User: What is the target, and where does the binder sit on it?

Expert: The target is a bacterial protein annotated as a likely acetyltransferase, possibly just one domain of it. The site is mostly helical, with neighboring loops and part of a strand. All structures and binding outcomes here come from computation rather than measurement.

User: Here are the sequences.

Target: MVTLKQYHSNSGITDNIEIIMEITYNFQVTPTVEQIIELYQNSGLPRPITDKARIQKIYDHSILIVTAWHDDRLVGISRSITDWAWSCYLADLAIHTDYQKFGIGKKLVQLTKEKVGEETMVLLLSVPTAMDYYPKIGFTKEDRAFTILREK

Starting minibinder, 71 residues: PEEQEEANEELLEWLRAIDDSPEARAIAKRMRKLVRRHRRMKKKKGGKAVVRAIQDELVILFARLMDVMAQ

Co-folded model of the target and the binder:
Amino acid sequence: MVTLKQYHSNSGITDNIEIIMEITYNFQVTPTVEQIIELYQNSGLPRPITDKARIQKIYDHSILIVTAWHDDRLVGISRSITDWAWSCYLADLAIHTDYQKFGIGKKLVQLTKEKVGEETMVLLLSVPTAMDYYPKIGFTKEDRAFTILREK
Amino acid sequence: PEEQEEANEELLEWLRAIDDSPEARAIAKRMRKLVRRHRRMKKKKGGKAVVRAIQDELVILFARLMDVMAQ
């Protein structure tokens, strides 16, 4: 489940702000478990952060990680599972609370879609409070989803 | 460097146009001062600590400005 609460739509100017702030994006770096947990704690994304082994396992098996950095601080992450050819599940989108007004979430989604290519569908499950956000950044609502819930 | 200067000019122009409320105008004015100071300090040796402090303040002010303008 992905949380994008409190995003604001001044996307042109947010590019300029990111350039001035020197916010950078990376496909090749996997943060440490400690960095990931710190970001999740400061983003409002509910994940099992007290279970370091489970967090490590999650990231060990997530093939597409896009990170956002302000200097040496991890301020955003998108974590996806993809076959690079058909499907991409965007499982986590976490943005540091102080940086949620900068369009980082939209940029992470854009980079994810660009990386997996035009033949690959990007799918996510929205928290209720973000249902109006995702259509604004290019998602079409999908009614065909079925789940078997996590039991733990 | 050319991309950075274009970003600076576009941001300053955007901030000058803000007229939503007295609070928005005040935040925008503070941000313009900081952006100009940031440009100067980026050109100086030993300015990294000041540049970082300005960036941290701009983070706070931009978030506040967006909140005020959304009201």

How do they meet?

Expert: The binder's first helix lies along the target's Ile13, Asn16, Ile17, Ile19 and Ile20, and its second reaches Ile20 and Glu22. Its third runs past the target's Met21, His70, Asp71, Asp98, Tyr99, Lys101 and Phe102. Each mutant is compared with the parent sequence, meaning the best design up to that point.

User: In the binder's third helix, Leu58 rests against the target's Met21. What does L58N do?

Expert: It is predicted to weaken binding, and the mutant cannot be placed reliably on the target. Asparagine is shorter and polar, so it probably makes a poor partner for the greasy methionine side chain.

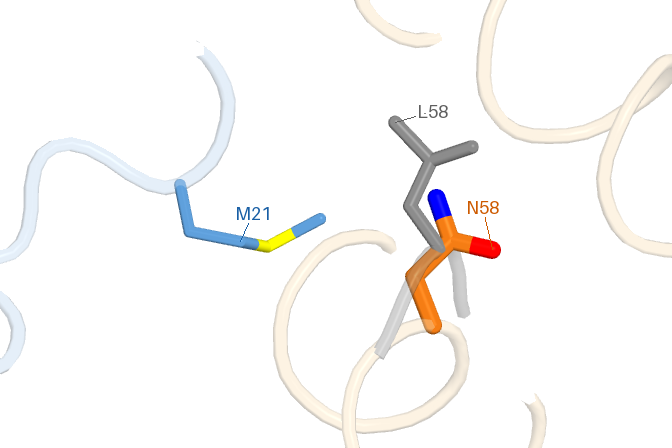
L58N beside the target's Met21, with the old side chain in gray, the new one in orange and target residues in blue. Here and below, any dashes link polar atoms that lie close in one sampled model; a bond that most other predictions lack is treated as absent in the text.

User: Leu11, in the binder's first helix, nestles among the target's Ile13, Ile17 and Ile20. How does L11R fare?

Expert: The calculation disfavors it and gives no trustworthy bound arrangement. The likely problem is that isoleucines offer no hydrogen bonds or opposite charge to compensate for taking arginine out of water.

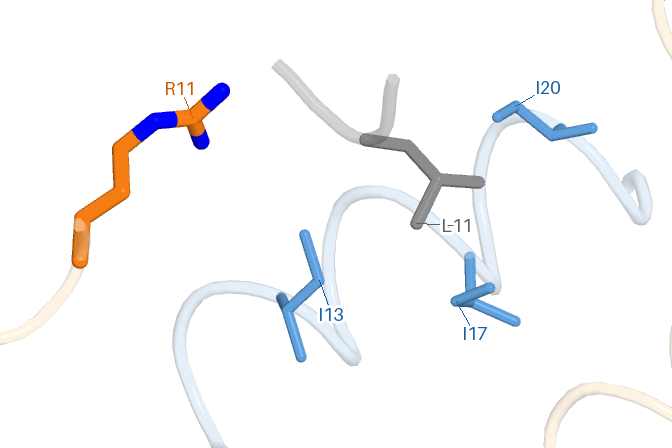
L11R with the target's Ile13, Ile17 and Ile20, the mutant overlaid on the parent's pose.

User: Near the end of the binder's third helix, Ala70 just grazes the target's His8. What about A70K?

Expert: This mutation is predicted to be harmless, though it brings no gain and is not kept. The lysine finds no lasting partner on the target and probably stays in the solvent.

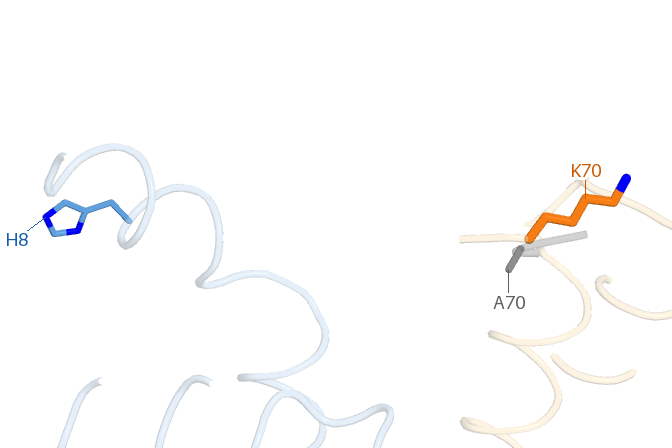
A70K near the target's His8.

User: Asp67, on that same binder helix, forms a salt bridge with the target's Lys101. What happens with D67A?

Expert: Binding is predicted to diminish, and the binder's placement becomes uncertain. Alanine has no charge to pair with the lysine, which suggests that the salt bridge helps secure this end of the helix.

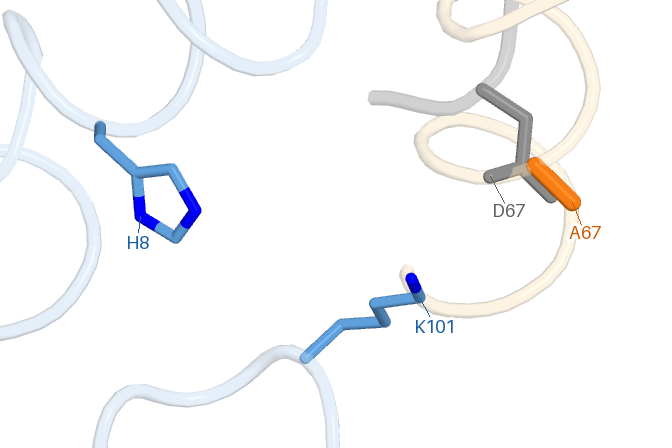
D67A with the target's His8 and Lys101.

User: The binder's Asp56, also in the third helix, brushes the target's His70. And D56E?

Expert: The calculation is indifferent, so the parent sequence stands. Glutamate keeps the charge and reaches farther, yet its contact with His70 is just as marginal.

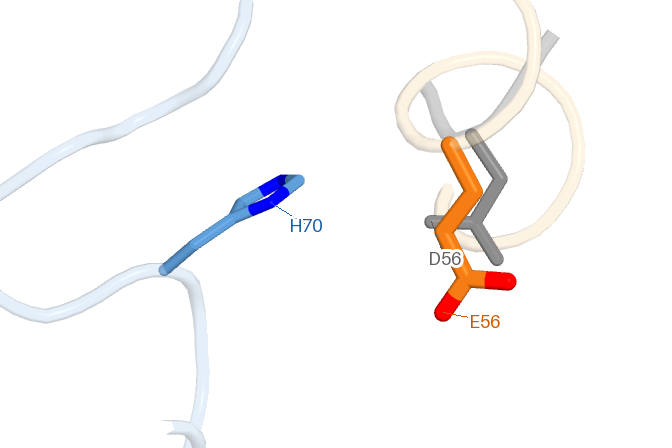
D56E beside the target's His70.

User: Back at the binder's Ala70, with its faint contact to the target's His8, what does A70V do?

Expert: It is predicted to leave binding about the same. Valine skims the target's Tyr7 instead, apparently burying too little of its added hydrophobic surface to matter.

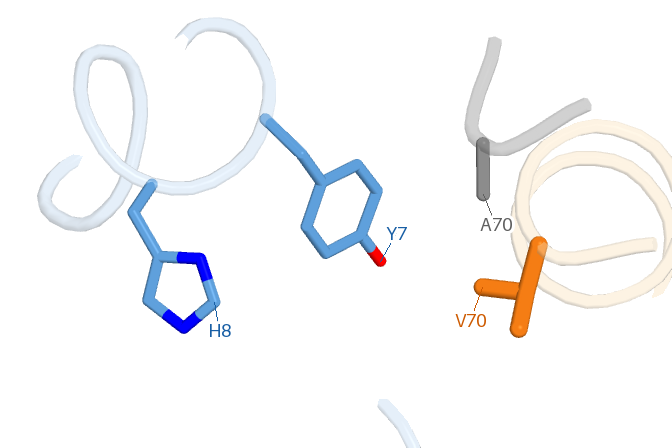
A70V near the target's Tyr7 and His8.

User: And A70S, which puts a small polar residue at that spot by the target's His8?

Expert: It is neutral in the calculation, and serine makes no consistent contact with the target. Charged, hydrophobic and polar replacements all behave alike, so this position seems to lie outside the working interface. Ala70 stays in the binder.

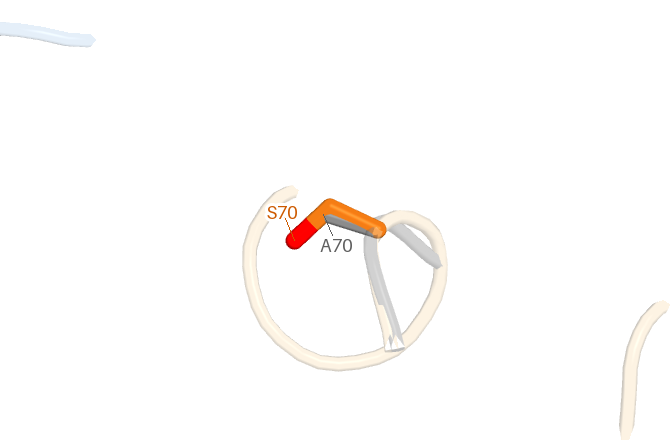
A70S, with the parent binder overlaid on the mutant's pose and no target residue near enough to draw.

User: Val59, in the binder's third helix, fits against the target's Met21, Asp98, Tyr99 and Phe102. What does V59W do?

Expert: It is predicted to be harmful, and no dependable complex emerges. Tryptophan is hydrophobic like valine, but its double ring is probably too large for the space between these residues.

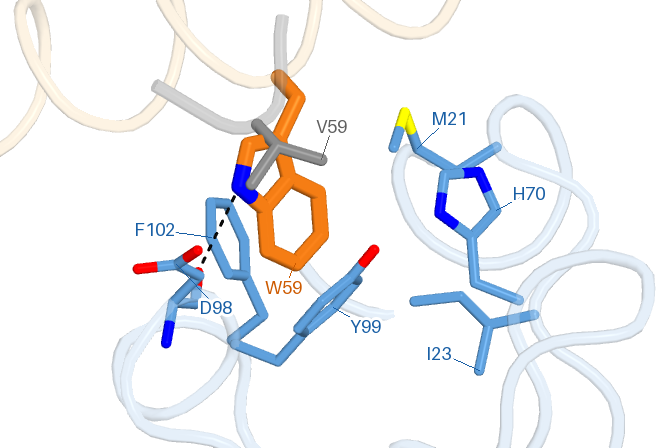
V59W among the target's Met21, Ile23, His70, Asp98, Tyr99 and Phe102.

User: What if the same valine, with those same neighbors, is changed by V59E?

Expert: That is predicted to weaken binding sharply, again leaving the pose unresolved. Glutamate would bring a negative charge into a largely nonpolar hollow, next to the target's already negative Asp98. Together, these mutants suggest that the position needs a side chain that is both compact and nonpolar.

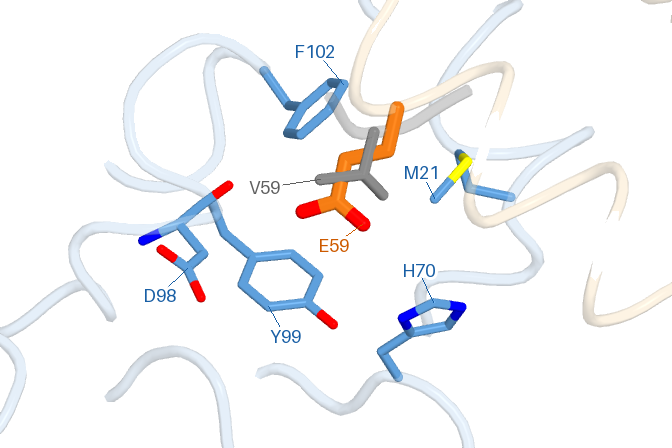
V59E among the target's Met21, His70, Asp98, Tyr99 and Phe102.

User: Early in the binder's first helix, Gln4 hydrogen-bonds to the backbone of the target's Ile19. How does Q4P come out?

Expert: It is predicted to be harmless, without improving on the parent sequence. Proline gives up the hydrogen bond and leans on Ile19 instead. Elsewhere in the binder, Glu3 loses touch with Ile19, Pro1 meets the target's Asn16, the Ala7 backbone hydrogen-bonds to Asn16, and Trp14 reaches the target's Ser9. These shifts may offset one another, and proline is usually easier to accommodate in a helix's first turn than in its middle.

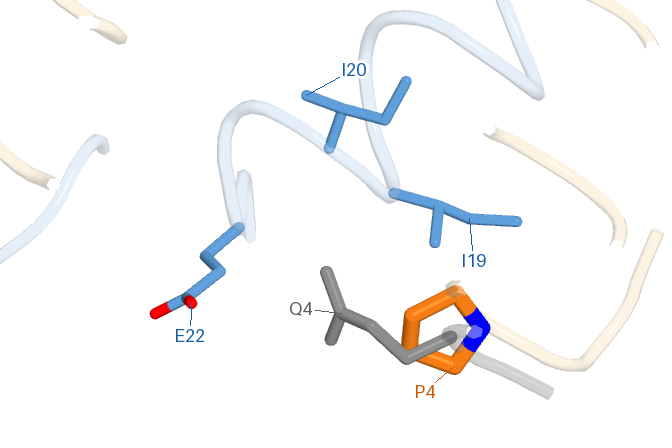
Q4P with the target's Ile19, Ile20 and Glu22.

User: Next door, the binder's Glu3 lies against the target's Ile19. What about E3I?

Expert: The calculation neither favors nor disfavors it, so Glu3 stays. Isoleucine keeps the contact with Ile19. A hydrophobic pairing might seem a better match, but this helix tip is probably too exposed to profit from it.

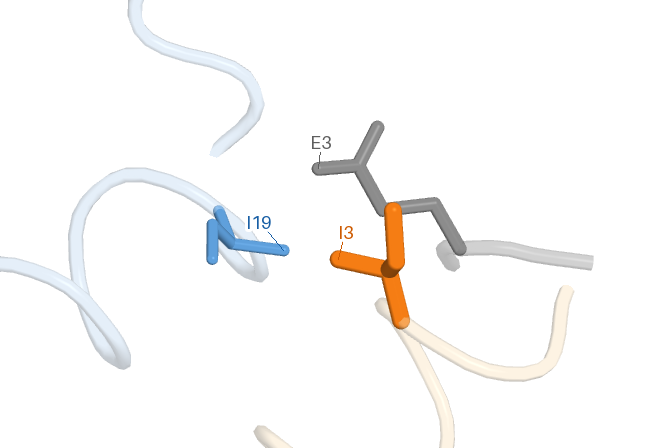
E3I beside the target's Ile19.

User: Ala63, in the binder's third helix, makes glancing contact with the target's Lys101. What does A63N change?

Expert: Predicted binding hardly moves, and the mutation is not adopted. Asparagine does add a hydrogen bond to the backbone of the target's Asp98. That bond may simply replace bonds to water, giving little net benefit.

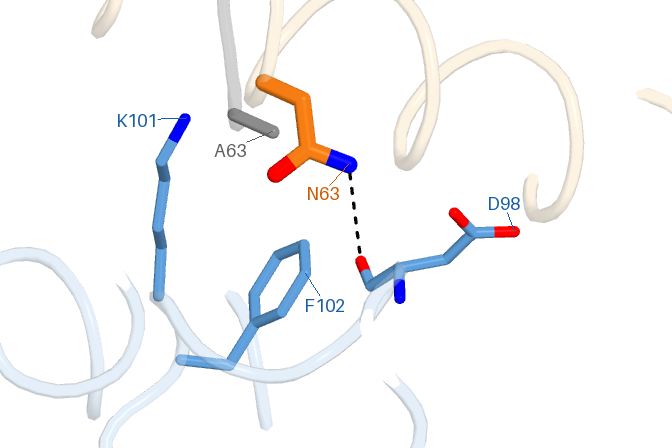
A63N with the target's Asp98, Lys101 and Phe102.

User: Gln55, on the same binder helix, touches the target's Met21 and hydrogen-bonds to His70 and the Ile20 backbone. How does Q55I do?

Expert: It is disfavored by the calculation, with no convincing placement of the binder. Isoleucine could suit the methionine, but its side chain cannot form hydrogen bonds. Leaving His70 without a polar partner is a plausible cost.

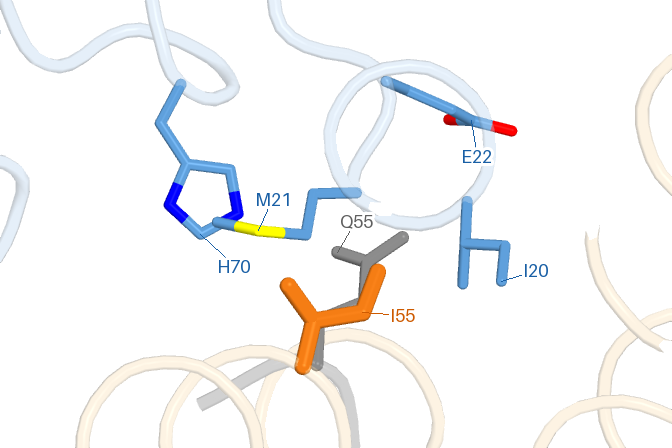
Q55I with the target's Ile20, Met21, Glu22 and His70.

User: Returning to the binder's Leu11, amid the target's Ile13, Ile17 and Ile20, what does L11F do?

Expert: It is predicted to boost binding, and this mutant becomes the parent sequence. Phenylalanine keeps the isoleucine contacts and also reaches the target's Asn16. Its broad ring probably covers this nonpolar patch more fully than leucine, without arginine's burden of charge. The predicted gain comes even though the binder's Asn8 loses contact with the target's Ile20 and the binder's Gln55 loses its hydrogen bond to that residue's backbone.

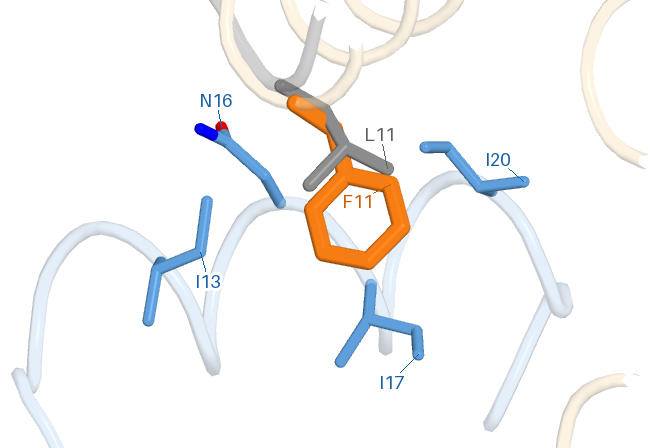
L11F with the target's Ile13, Asn16, Ile17 and Ile20.

User: With Phe11 in place, the binder's Asp67 still pairs with the target's Lys101. What about D67Q?

Expert: The calculation disfavors this mutation. Glutamine forms no stable contact with the target. Since neither alanine nor a neutral polar side chain substitutes for aspartate, the negative charge is probably what counts.

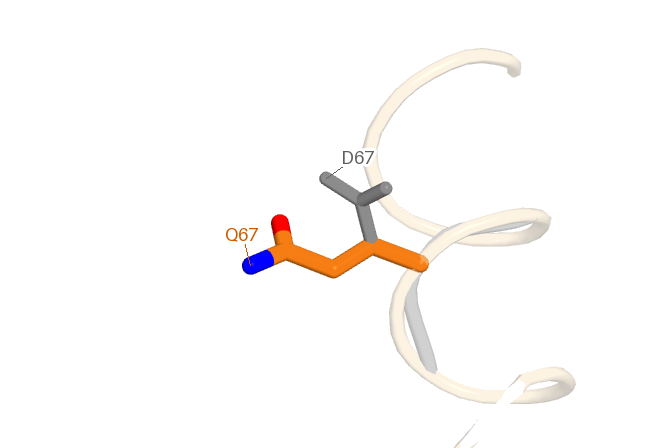
D67Q, with the parent binder overlaid on the mutant's pose and no target residue near enough to draw.

User: Ala7, in the binder's first helix, sits against the target's Asn16 and Ile19. What is the result of A7M?

Expert: It is predicted to be very harmful, and the model no longer settles on a reliable complex. Alanine likely lets the binder and target helices lie close together, whereas a long methionine would wedge them apart.

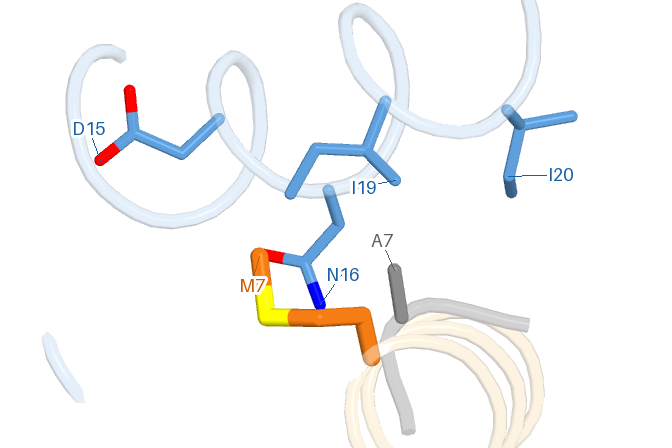
A7M with the target's Asp15, Asn16, Ile19 and Ile20.

User: In the current parent sequence, Gln55 touches the target's Met21 and hydrogen-bonds to His70. What does Q55E do?

Expert: It is predicted to strengthen binding greatly, and it is carried forward. Glutamate makes the same contacts with Met21 and His70, so the contacts alone do not explain the gain. Its charged carboxylate may accept a stronger hydrogen bond from the histidine, especially if that ring is protonated. This would also fit the poor showing of isoleucine, which offers no such bond.

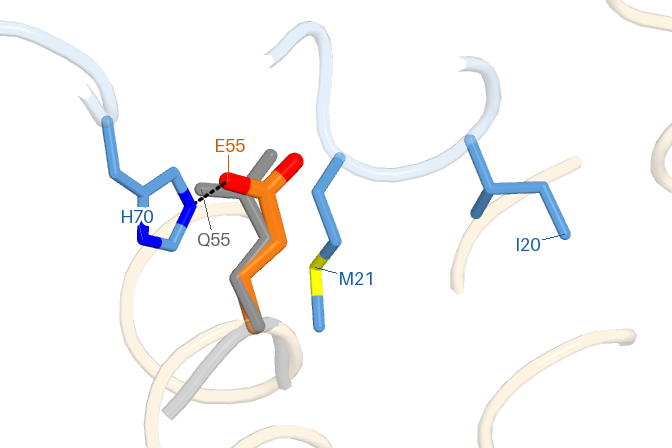
Q55E with the target's Ile20, Met21 and His70.

User: Which design is best overall?

Expert: The L11F+Q55E mutant, which the calculation favors over the starting design by a wide margin. Its interface is modelled with confidence, though real binding remains unknown.

Final sequence: PEEQEEANEEFLEWLRAIDDSPEARAIAKRMRKLVRRHRRMKKKKGGKAVVRAIEDELVILFARLMDVMAQ

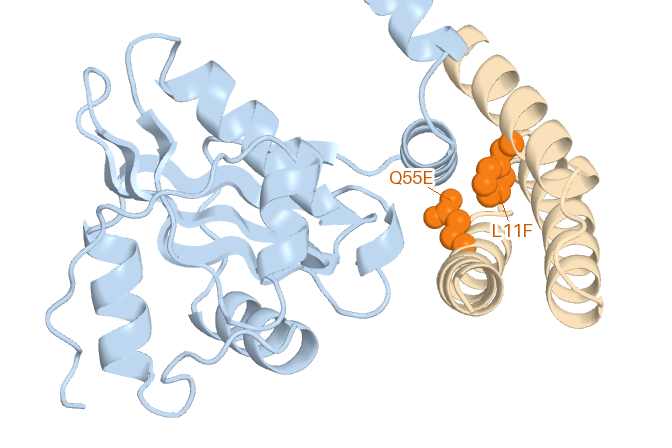
The whole final complex, with the target in pale blue, the binder in pale orange and the L11F and Q55E side chains as orange spheres.

User: So what does this target want from a binder?

Expert: The predictions favor closely fitted nonpolar side chains flanked by well-placed acidic ones. On the binder's first helix, that means a broad hydrophobic residue, Phe11, over the target's Ile13, Ile17 and Ile20, and a small one, Ala7, against Asn16 and Ile19. On the third, it means Leu58 against the target's Met21 and a compact Val59 by Asp98, Tyr99 and Phe102. The favored acids are Glu55, facing the target's His70, and Asp67, facing Lys101.

The final model also sets the binder's Phe62 against the target's Ile17, Lys101 and Phe102, and pairs the binder's Lys42 and Arg52 with the target's Glu22 and Asp71, but these mutants do not test those contacts. Binder positions 3, 4, 56, 63 and 70 accept the substitutions tried, with no predicted gain.

The predictions argue against bulk at binder positions 7 and 59, charge at 11 and 59, a short polar side chain at 58, a purely nonpolar one at 55, and removing the negative charge at 67.